Biochemist: How does a binder grip a helical surface where a tryptophan and small, flat residues lie among acidic side chains? The target is the DNA polymerase III epsilon subunit from Rothia: MHGVTTEYARAHGQPAQQVVWELAGAIGSLFLDGVPVIAFNAAYDFSVLHHEMKRYSIANGELPGGCILDPYIIHKHVIPRKRGNRKLETLAVEHKVQLDNAHTSKDDALAAERLLVKLTERFPAVLDVDAAALHEQQVQWAAQQAADFQAWLRTKPGKENEVIDGRWPVRR

The starting design is an 81-residue minibinder: MDDRIDEVVAALREIFPGVEVELVSAKGDNALFLLTTPDGRRRFAFALEQPDGDLILIAWVRVDADDPAVTERVETRIPAR

Co-folded model of the target and the binder:
């Protein structure tokens, strides 16, 4: 898990296993209450959490169904032809989003939220919708984005059999 | 922890009157529980058995009636008997 998991462990001083148990409880509770969780490039963090939960025999690695909003997937959908990278710090500059201390988990989470707000203001017809509906759309957007990238890679010498995993938010 | 599940359930019911408590997973010193309040809302609670026999119970509770995102981590320590 990107900075969220690391920051949590440092704040509590707990062994890695107990951090996973507590994180599963905290995030699972948010999901049960219908609170959207904002995570930039969520598939990374939630795939790590899934595998760590499975490693420690927590609910077979499965959190309850919930809503995740991923500004990385969203940005790629609404602005598909972007020059340059889609790193959070780059997008923060381009969208005039405050990012105080890049690469700290707290500041990255705040910037991701601010970015989502800016994107929603700019693309309300697509993004000002029910969070559960937007979560399900992101599943489809991530799959399409991966399929498109895979097809592009396969036009390159030596990459004809490249596979890009488009599963979101968890790559089991 | 396996031999203390009933103790944890009783403690959770005392802390949160009226909740239904369901064990989700337990291994070693750790256990995760699903709490269902009388109004049907669901939350997790985490229980940790300490080396001295104390139990640490952690829950994430909604503290704002109008905003479900405003939650509080509540920790309760149950001394060994």
């Amino acid at each position: 898990m990107h900075g969220v998991t690391t920051e949590y462990a440092r704040a509590h001083g707990q062994p890695a296993q107990q951090v996973v148990w507590e994180l599963a409880g905290a995030i699972g509770s948010l999901f049960l209450d219908g609170v959207p969780v904002i995570a930039f490039n969520a598939a990374y963090d939630f795939s790590v959490l899934h595998h760590e939960m499975k490693r420690y025999s927590i609910a077979n690695g499965e959190l309850p169904g919930g809503c995740i909003l991923d500004p990385y997937i969203i940005h790629k959908h609404v602005i598909p032809r972007k020059r340059g990278n889609r790193k959070l710090e780059t997008l923060a500059v381009e969208h005039k989003v405050q990012l105080d201390n890049a690469h700290t988990s707290k500041d990255d989470a705040l910037a991701a939220e601010r970015l989502l707000v800016k994107l929603t203001e700019r693309f309300p017809a697509v993004l000002d919708v029910d969070a559960a509906a937007l979560h399900e759309q992101q599943v489809q957007w991530a799959a399409q984005q991966a399929a498109d990238f895979q097809a592009w890679l396969r036009t390159k010498p030596g990459k004809e059999n490249e596979v890009i995993d488009g599963r979101w938010p968890v790559r089991r | 922890m396996d031999d203390r599940i009933d103790e944890v359930v009783a403690a959770l019911r005392e802390i949160f009157p009226g909740v239904e408590v369901e064990l989700v997973s337990a291994k070693g010193d750790n256990a995760l529980f699903l709490l269902t309040t009388p109004d049907g809302r669901r939350r997790f609670a985490f229980a940790l058995e300490q080396p001295d026999g104390d139990l640490i119970l952690i829950a994430w509770v909604r503290v704002d009636a109008d905003d479900p995102a405003v939650t509080e981590r509540v920790e309760t320590r149950i001394p060994a008997r």

Structural biologist: It has to cover the nonpolar patch while accommodating the charges, and this one lays its strands across the site. All structures and binding effects here are computed, not measured.

Biochemist: Were the binder to carry N30D and R62K, how would it fare?

Structural biologist: Likely far worse than the start. Binder N30, on strand 2, rests against target W21, while binder R62 grazes target D33. The variant has no reliable pose. A charge beside the tryptophan may be costly, but the swaps aren't separated.

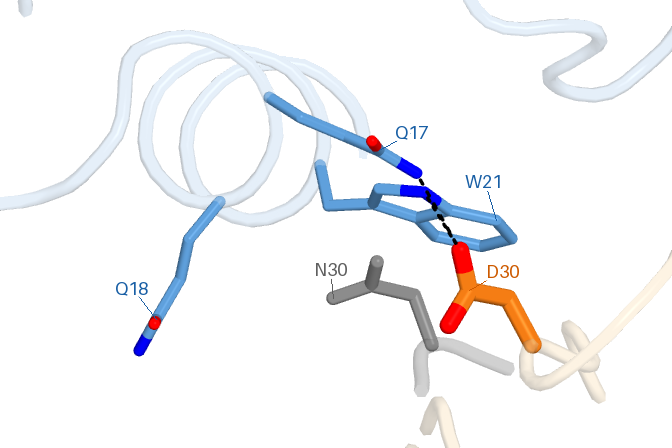
N30D near target Q17, Q18 and W21, with the old side chain gray, the new one orange and target residues blue. Only one of the repeated predictions is pictured each time, with dashes for its possible hydrogen bonds; the text counts only contacts that most of the models share.

Biochemist: How does binding shift, if at all, with L32E and R42G?

Structural biologist: Sharply downward, by prediction. Binder L32 lies against target W21, and binder R42 against target L32. No convincing complex emerges, plausibly because glutamate puts charge into a nonpolar contact and glycine removes a side chain altogether.

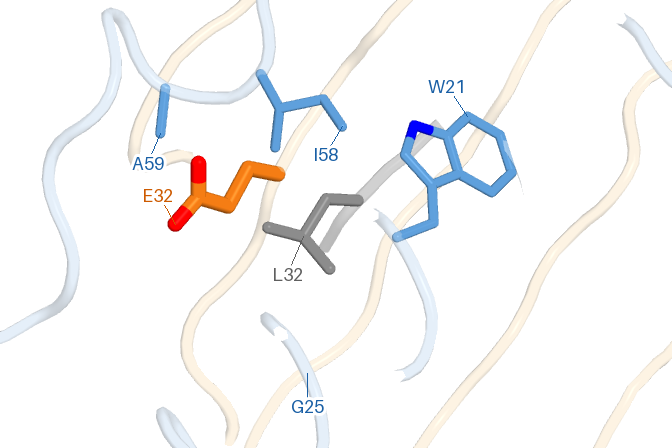
L32E beside target W21, G25, I58 and A59.

Biochemist: Give me the expected outcome of L32F with L34T.

Structural biologist: Likely severely impaired. On strand 2, binder L32 meets target W21 and binder L34 skims target L32. The variant's placement is uncertain. Phenylalanine keeps the hydrophobic character, so shape may matter too, unless threonine is responsible.

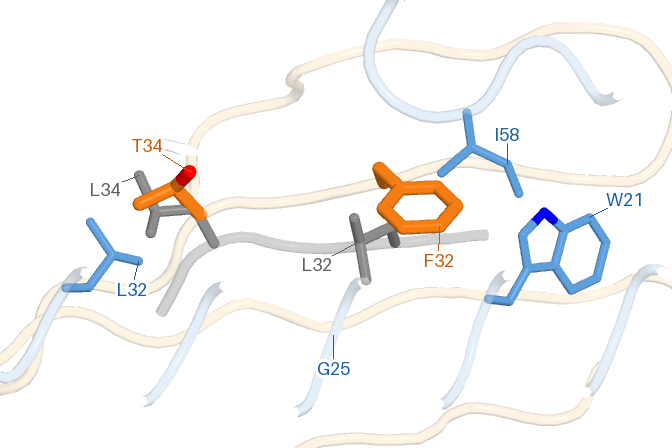
L32F and L34T with target W21, G25, L32 and I58.

Biochemist: How do K27E and F46M change affinity?

Structural biologist: They're predicted to lower it. Binder K27 hydrogen-bonds to target S57, whereas glutamate only leans on it. Binder M46 still reaches target W21 and E22, but lacks phenylalanine's rigid ring. Either loss could matter.

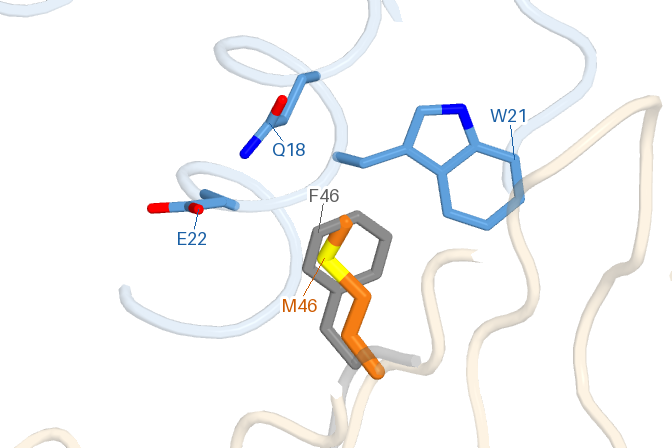
F46M with target Q18, W21 and E22.

Biochemist: Do A31G and A69S make the binder stick better?

Structural biologist: Yes, predicted binding improves, and this becomes the best design so far. In a binder loop, S69 settles against target V35, which alanine only brushes. Binder position 31 hardly meets target W21 either way. The contacts don't establish which swap helps, and both carry forward.

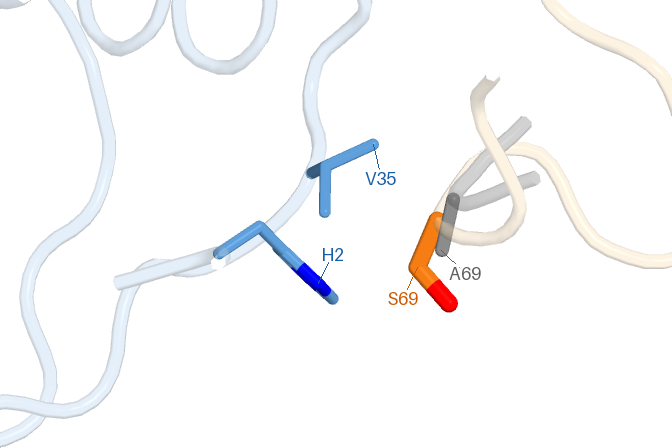
A69S with target H2 and V35.

Biochemist: Were that design to carry R42F and R62H, how would it fare?

Structural biologist: Likely far worse. Binder R42 lies along target L32, and binder R62 just reaches target D33. With both replaced, there's no dependable pose. Rings may be poor substitutes for long, flexible, positive side chains near that aspartate.

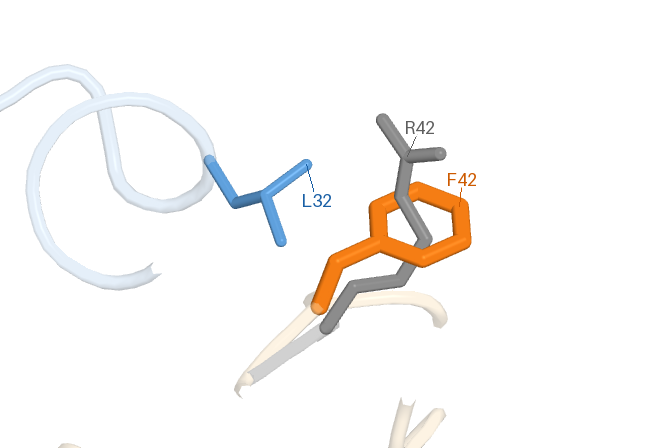
R42F near target L32, with the variant laid onto the earlier design's pose.

Biochemist: Which way does binding shift with L32V and F44V?

Structural biologist: Steeply downward in the prediction. Binder F44, on strand 3, covers target G25, G28, L32 and P64 and makes a backbone hydrogen bond to S29. Valine may be too short to span that patch, or to replace binder L32 against target W21, though no trustworthy pose shows this.

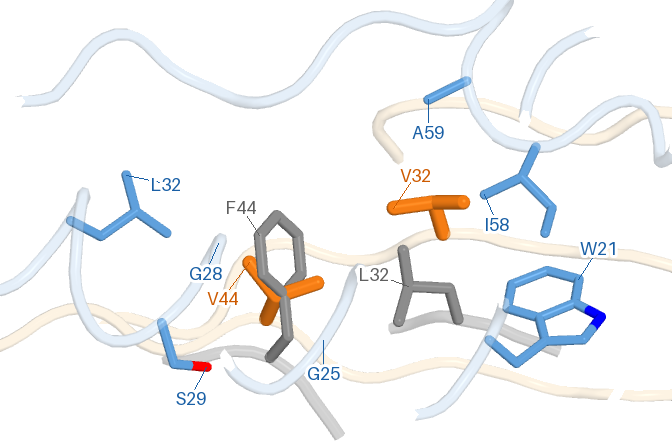
F44V and L32V with target W21, G25, G28, S29 and L32.

Biochemist: What's the expected outcome of R42M with E75L?

Structural biologist: Likely greatly impaired. Methionine might seem able to mimic binder R42 against target L32, and binder E75 has no lasting target contact, yet the variant can't be placed reliably. The contacts leave this unexplained.

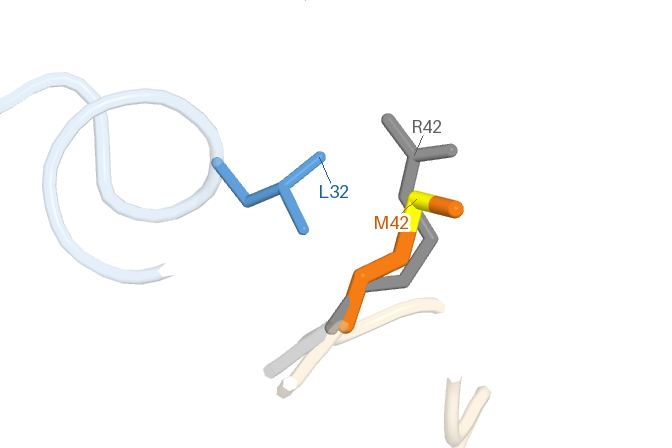
R42M beside target L32.

Biochemist: What do A26R and K27I do to affinity?

Structural biologist: They're expected to lower it greatly. On strand 1, binder A26 grazes target W21 and binder K27 bonds to target S57. The new arrangement is unresolved, but arginine adds bulk and isoleucine's side chain cannot hydrogen-bond.

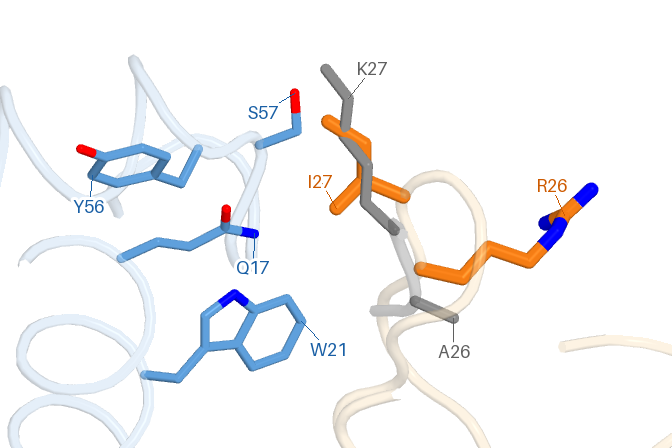
K27I and A26R with target Q17, W21, Y56 and S57.

Biochemist: Does the binder hold on better with F44L and R73V?

Structural biologist: No, modelled binding is far worse, without a credible pose. Leucine removes the flat ring over target G25 and G28, and valine cannot reproduce binder R73's salt bridge to target E22. This round can't divide the blame.

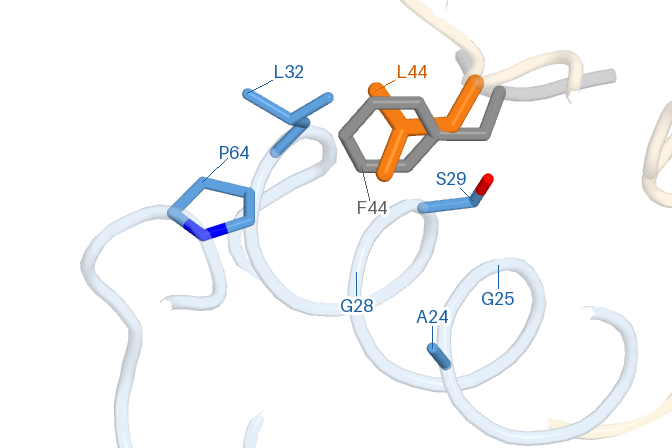
F44L with target G25, G28, S29, L32 and P64.

Biochemist: How would a binder carrying G31I and R43Y fare?

Structural biologist: Likely far worse than the best design so far. Binder R43 forms a salt bridge with target D33, which neutral tyrosine cannot do. Isoleucine might also crowd the spot where binder G31 skims target W21. The variant's own contacts are too uncertain to read.

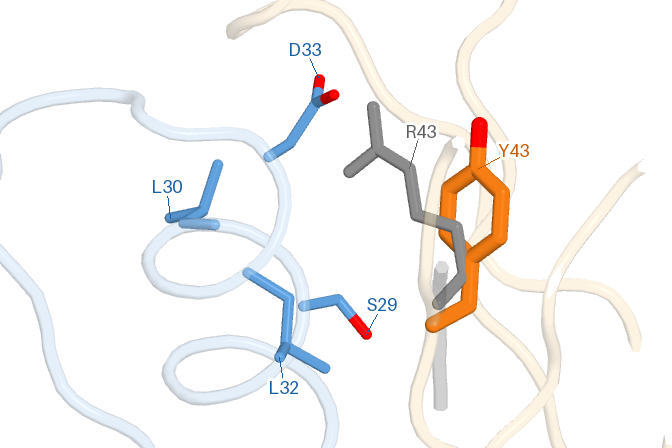
R43Y with target S29, L30, L32 and D33.

Biochemist: Can you tell me how binding shifts with K27N and T71R?

Structural biologist: It's predicted to shift upward, so both swaps join the best design so far. Binder N27 hydrogen-bonds to the backbone of target Y56 and rests against S57, replacing lysine's bond to that serine. On strand 5, binder T71 scarcely reaches target L30, but arginine lies against L30 and D33 and forms a salt bridge with the latter. Its long stem and charged tip seem suited to that pairing. Binder S25 gains a bond to target S57's backbone, while binder S69 loses its packing with target V35. Neither swap earns sole credit.

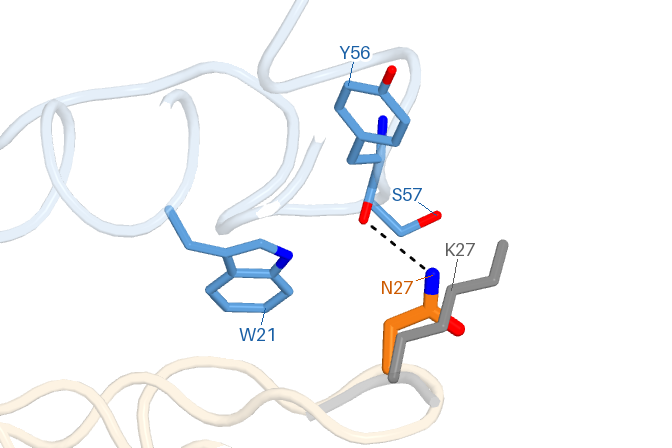
K27N with target W21, Y56 and S57.

Biochemist: Tell me what to expect from G31D with F44Y.

Structural biologist: Binding is predicted to be impaired. Binder Y44 keeps phenylalanine's contacts, and binder D31 finds no steady partner. Binder S25 loses target W21, I58 and its bond to S57. That may outweigh new contacts from binder V24, N27 and L34 to target A59, Q17 and L32, respectively.

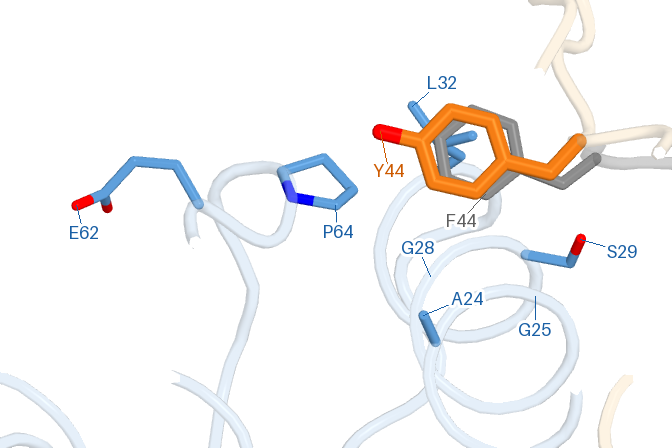
F44Y with target G25, G28, S29, L32 and P64.

Biochemist: How do N30S and G31A change affinity?

Structural biologist: They're predicted to cut it sharply. In the best design so far, binder N30 hydrogen-bonds to target Q17. The shorter serine stays against target W21 but loses that bond. Binder A31, like glycine, only brushes W21, and binder S25 sheds the same contacts as in the previous round.

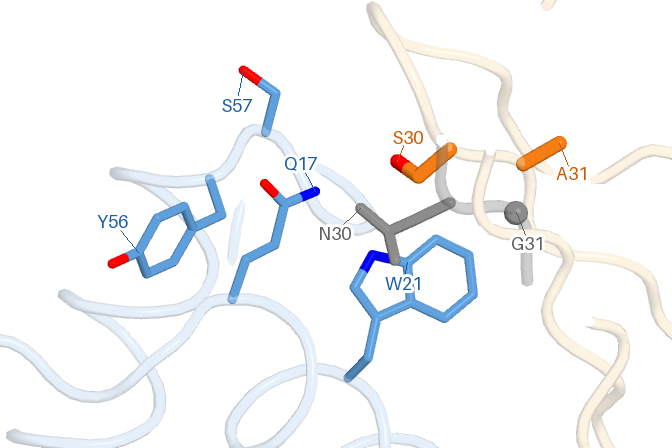
N30S and G31A with target Q17, W21, Y56 and S57.

Biochemist: Does N30S with V74I make it stick better?

Structural biologist: No, computed binding is far worse. Binder S30 again touches target W21 without bonding to Q17, and binder position 74 has no steady target contact before or after. That points toward the serine, without isolating it.

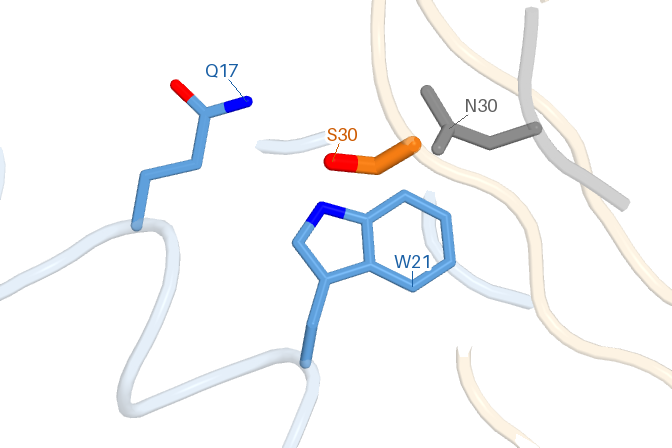
N30S with target Q17 and W21.

Biochemist: Were it to carry N30Y and W60L, how would it fare?

Structural biologist: Likely far worse. Binder Y30 spreads over target Q17, Q18 and W21 but lacks the hydrogen bond. On strand 4, binder W60 covers target E22, G25 and A26, while leucine misses E22. The binder also moves: its F46 leaves target Q18 and W21, and its P68 leaves target V35. A salt bridge from binder R43 to target D33, and binder V63 meeting target A26 and L30, apparently don't compensate.

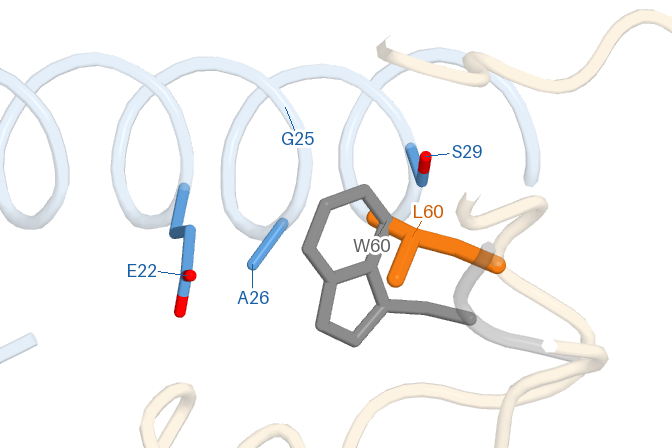
W60L with target E22, G25, A26 and S29.

Biochemist: How does binding shift with N30V and D67H?

Structural biologist: Far downward, as modelled. Binder V30 retains target W21, but its side chain cannot bond to Q17. Binder loop position 67 has no stable contact either way. Binder L34 gains target L32, while binder S25 again loses target W21, I58 and the S57 bond. Packing alone seems insufficient at position 30.

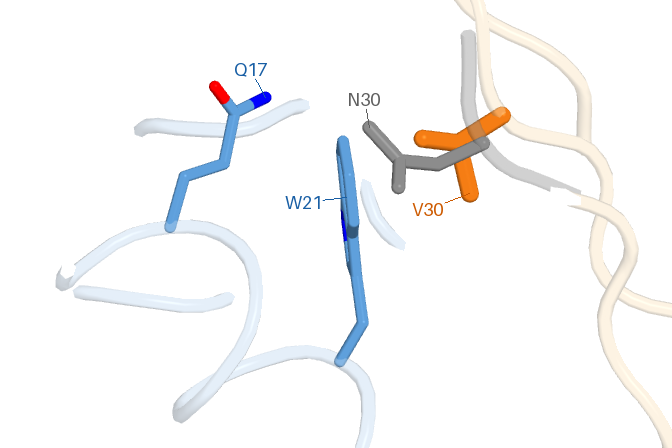
N30V with target Q17 and W21.

Biochemist: Which design comes out best overall?

Structural biologist: The one carrying K27N, A31G, A69S and T71R: MDDRIDEVVAALREIFPGVEVELVSANGDNGLFLLTTPDGRRRFAFALEQPDGDLILIAWVRVDADDPSVRERVETRIPAR

It's predicted to bind far better than the start, with a confidently modelled interface.

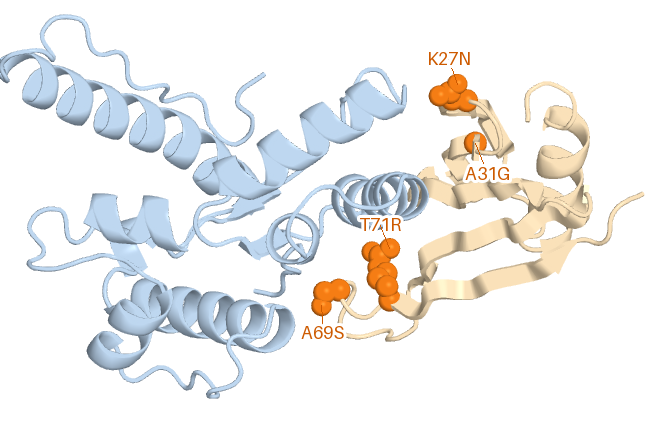
The whole final complex, with the target pale blue, the binder pale orange and side chains that differ from the start as orange spheres.

Biochemist: So what does this target want from a binder?

Structural biologist: The predictions favor broad aromatics over its small helical residues, with binder F44 on target G25 and G28, and binder W60 on target G25 and A26. Binder L32 and F46 pack against target W21, and binder L48 against target Q18.

Around that core, they favor compact hydrogen-bonding side chains: binder S25 and N27 for the target backbone at Y56, S57 and A59, and binder N30 for target Q17. Arginines answer the acids, with binder R73 at target E22 and, in the final design, binder R41 and R71 at target D33. Binder R42 lies against target L32.

They disfavor shrinking the aromatics, replacing binder N30, L32 or R42, enlarging G31, or removing salt-bridging arginines. Because the swaps all come in pairs, each preference for a single position remains an inference.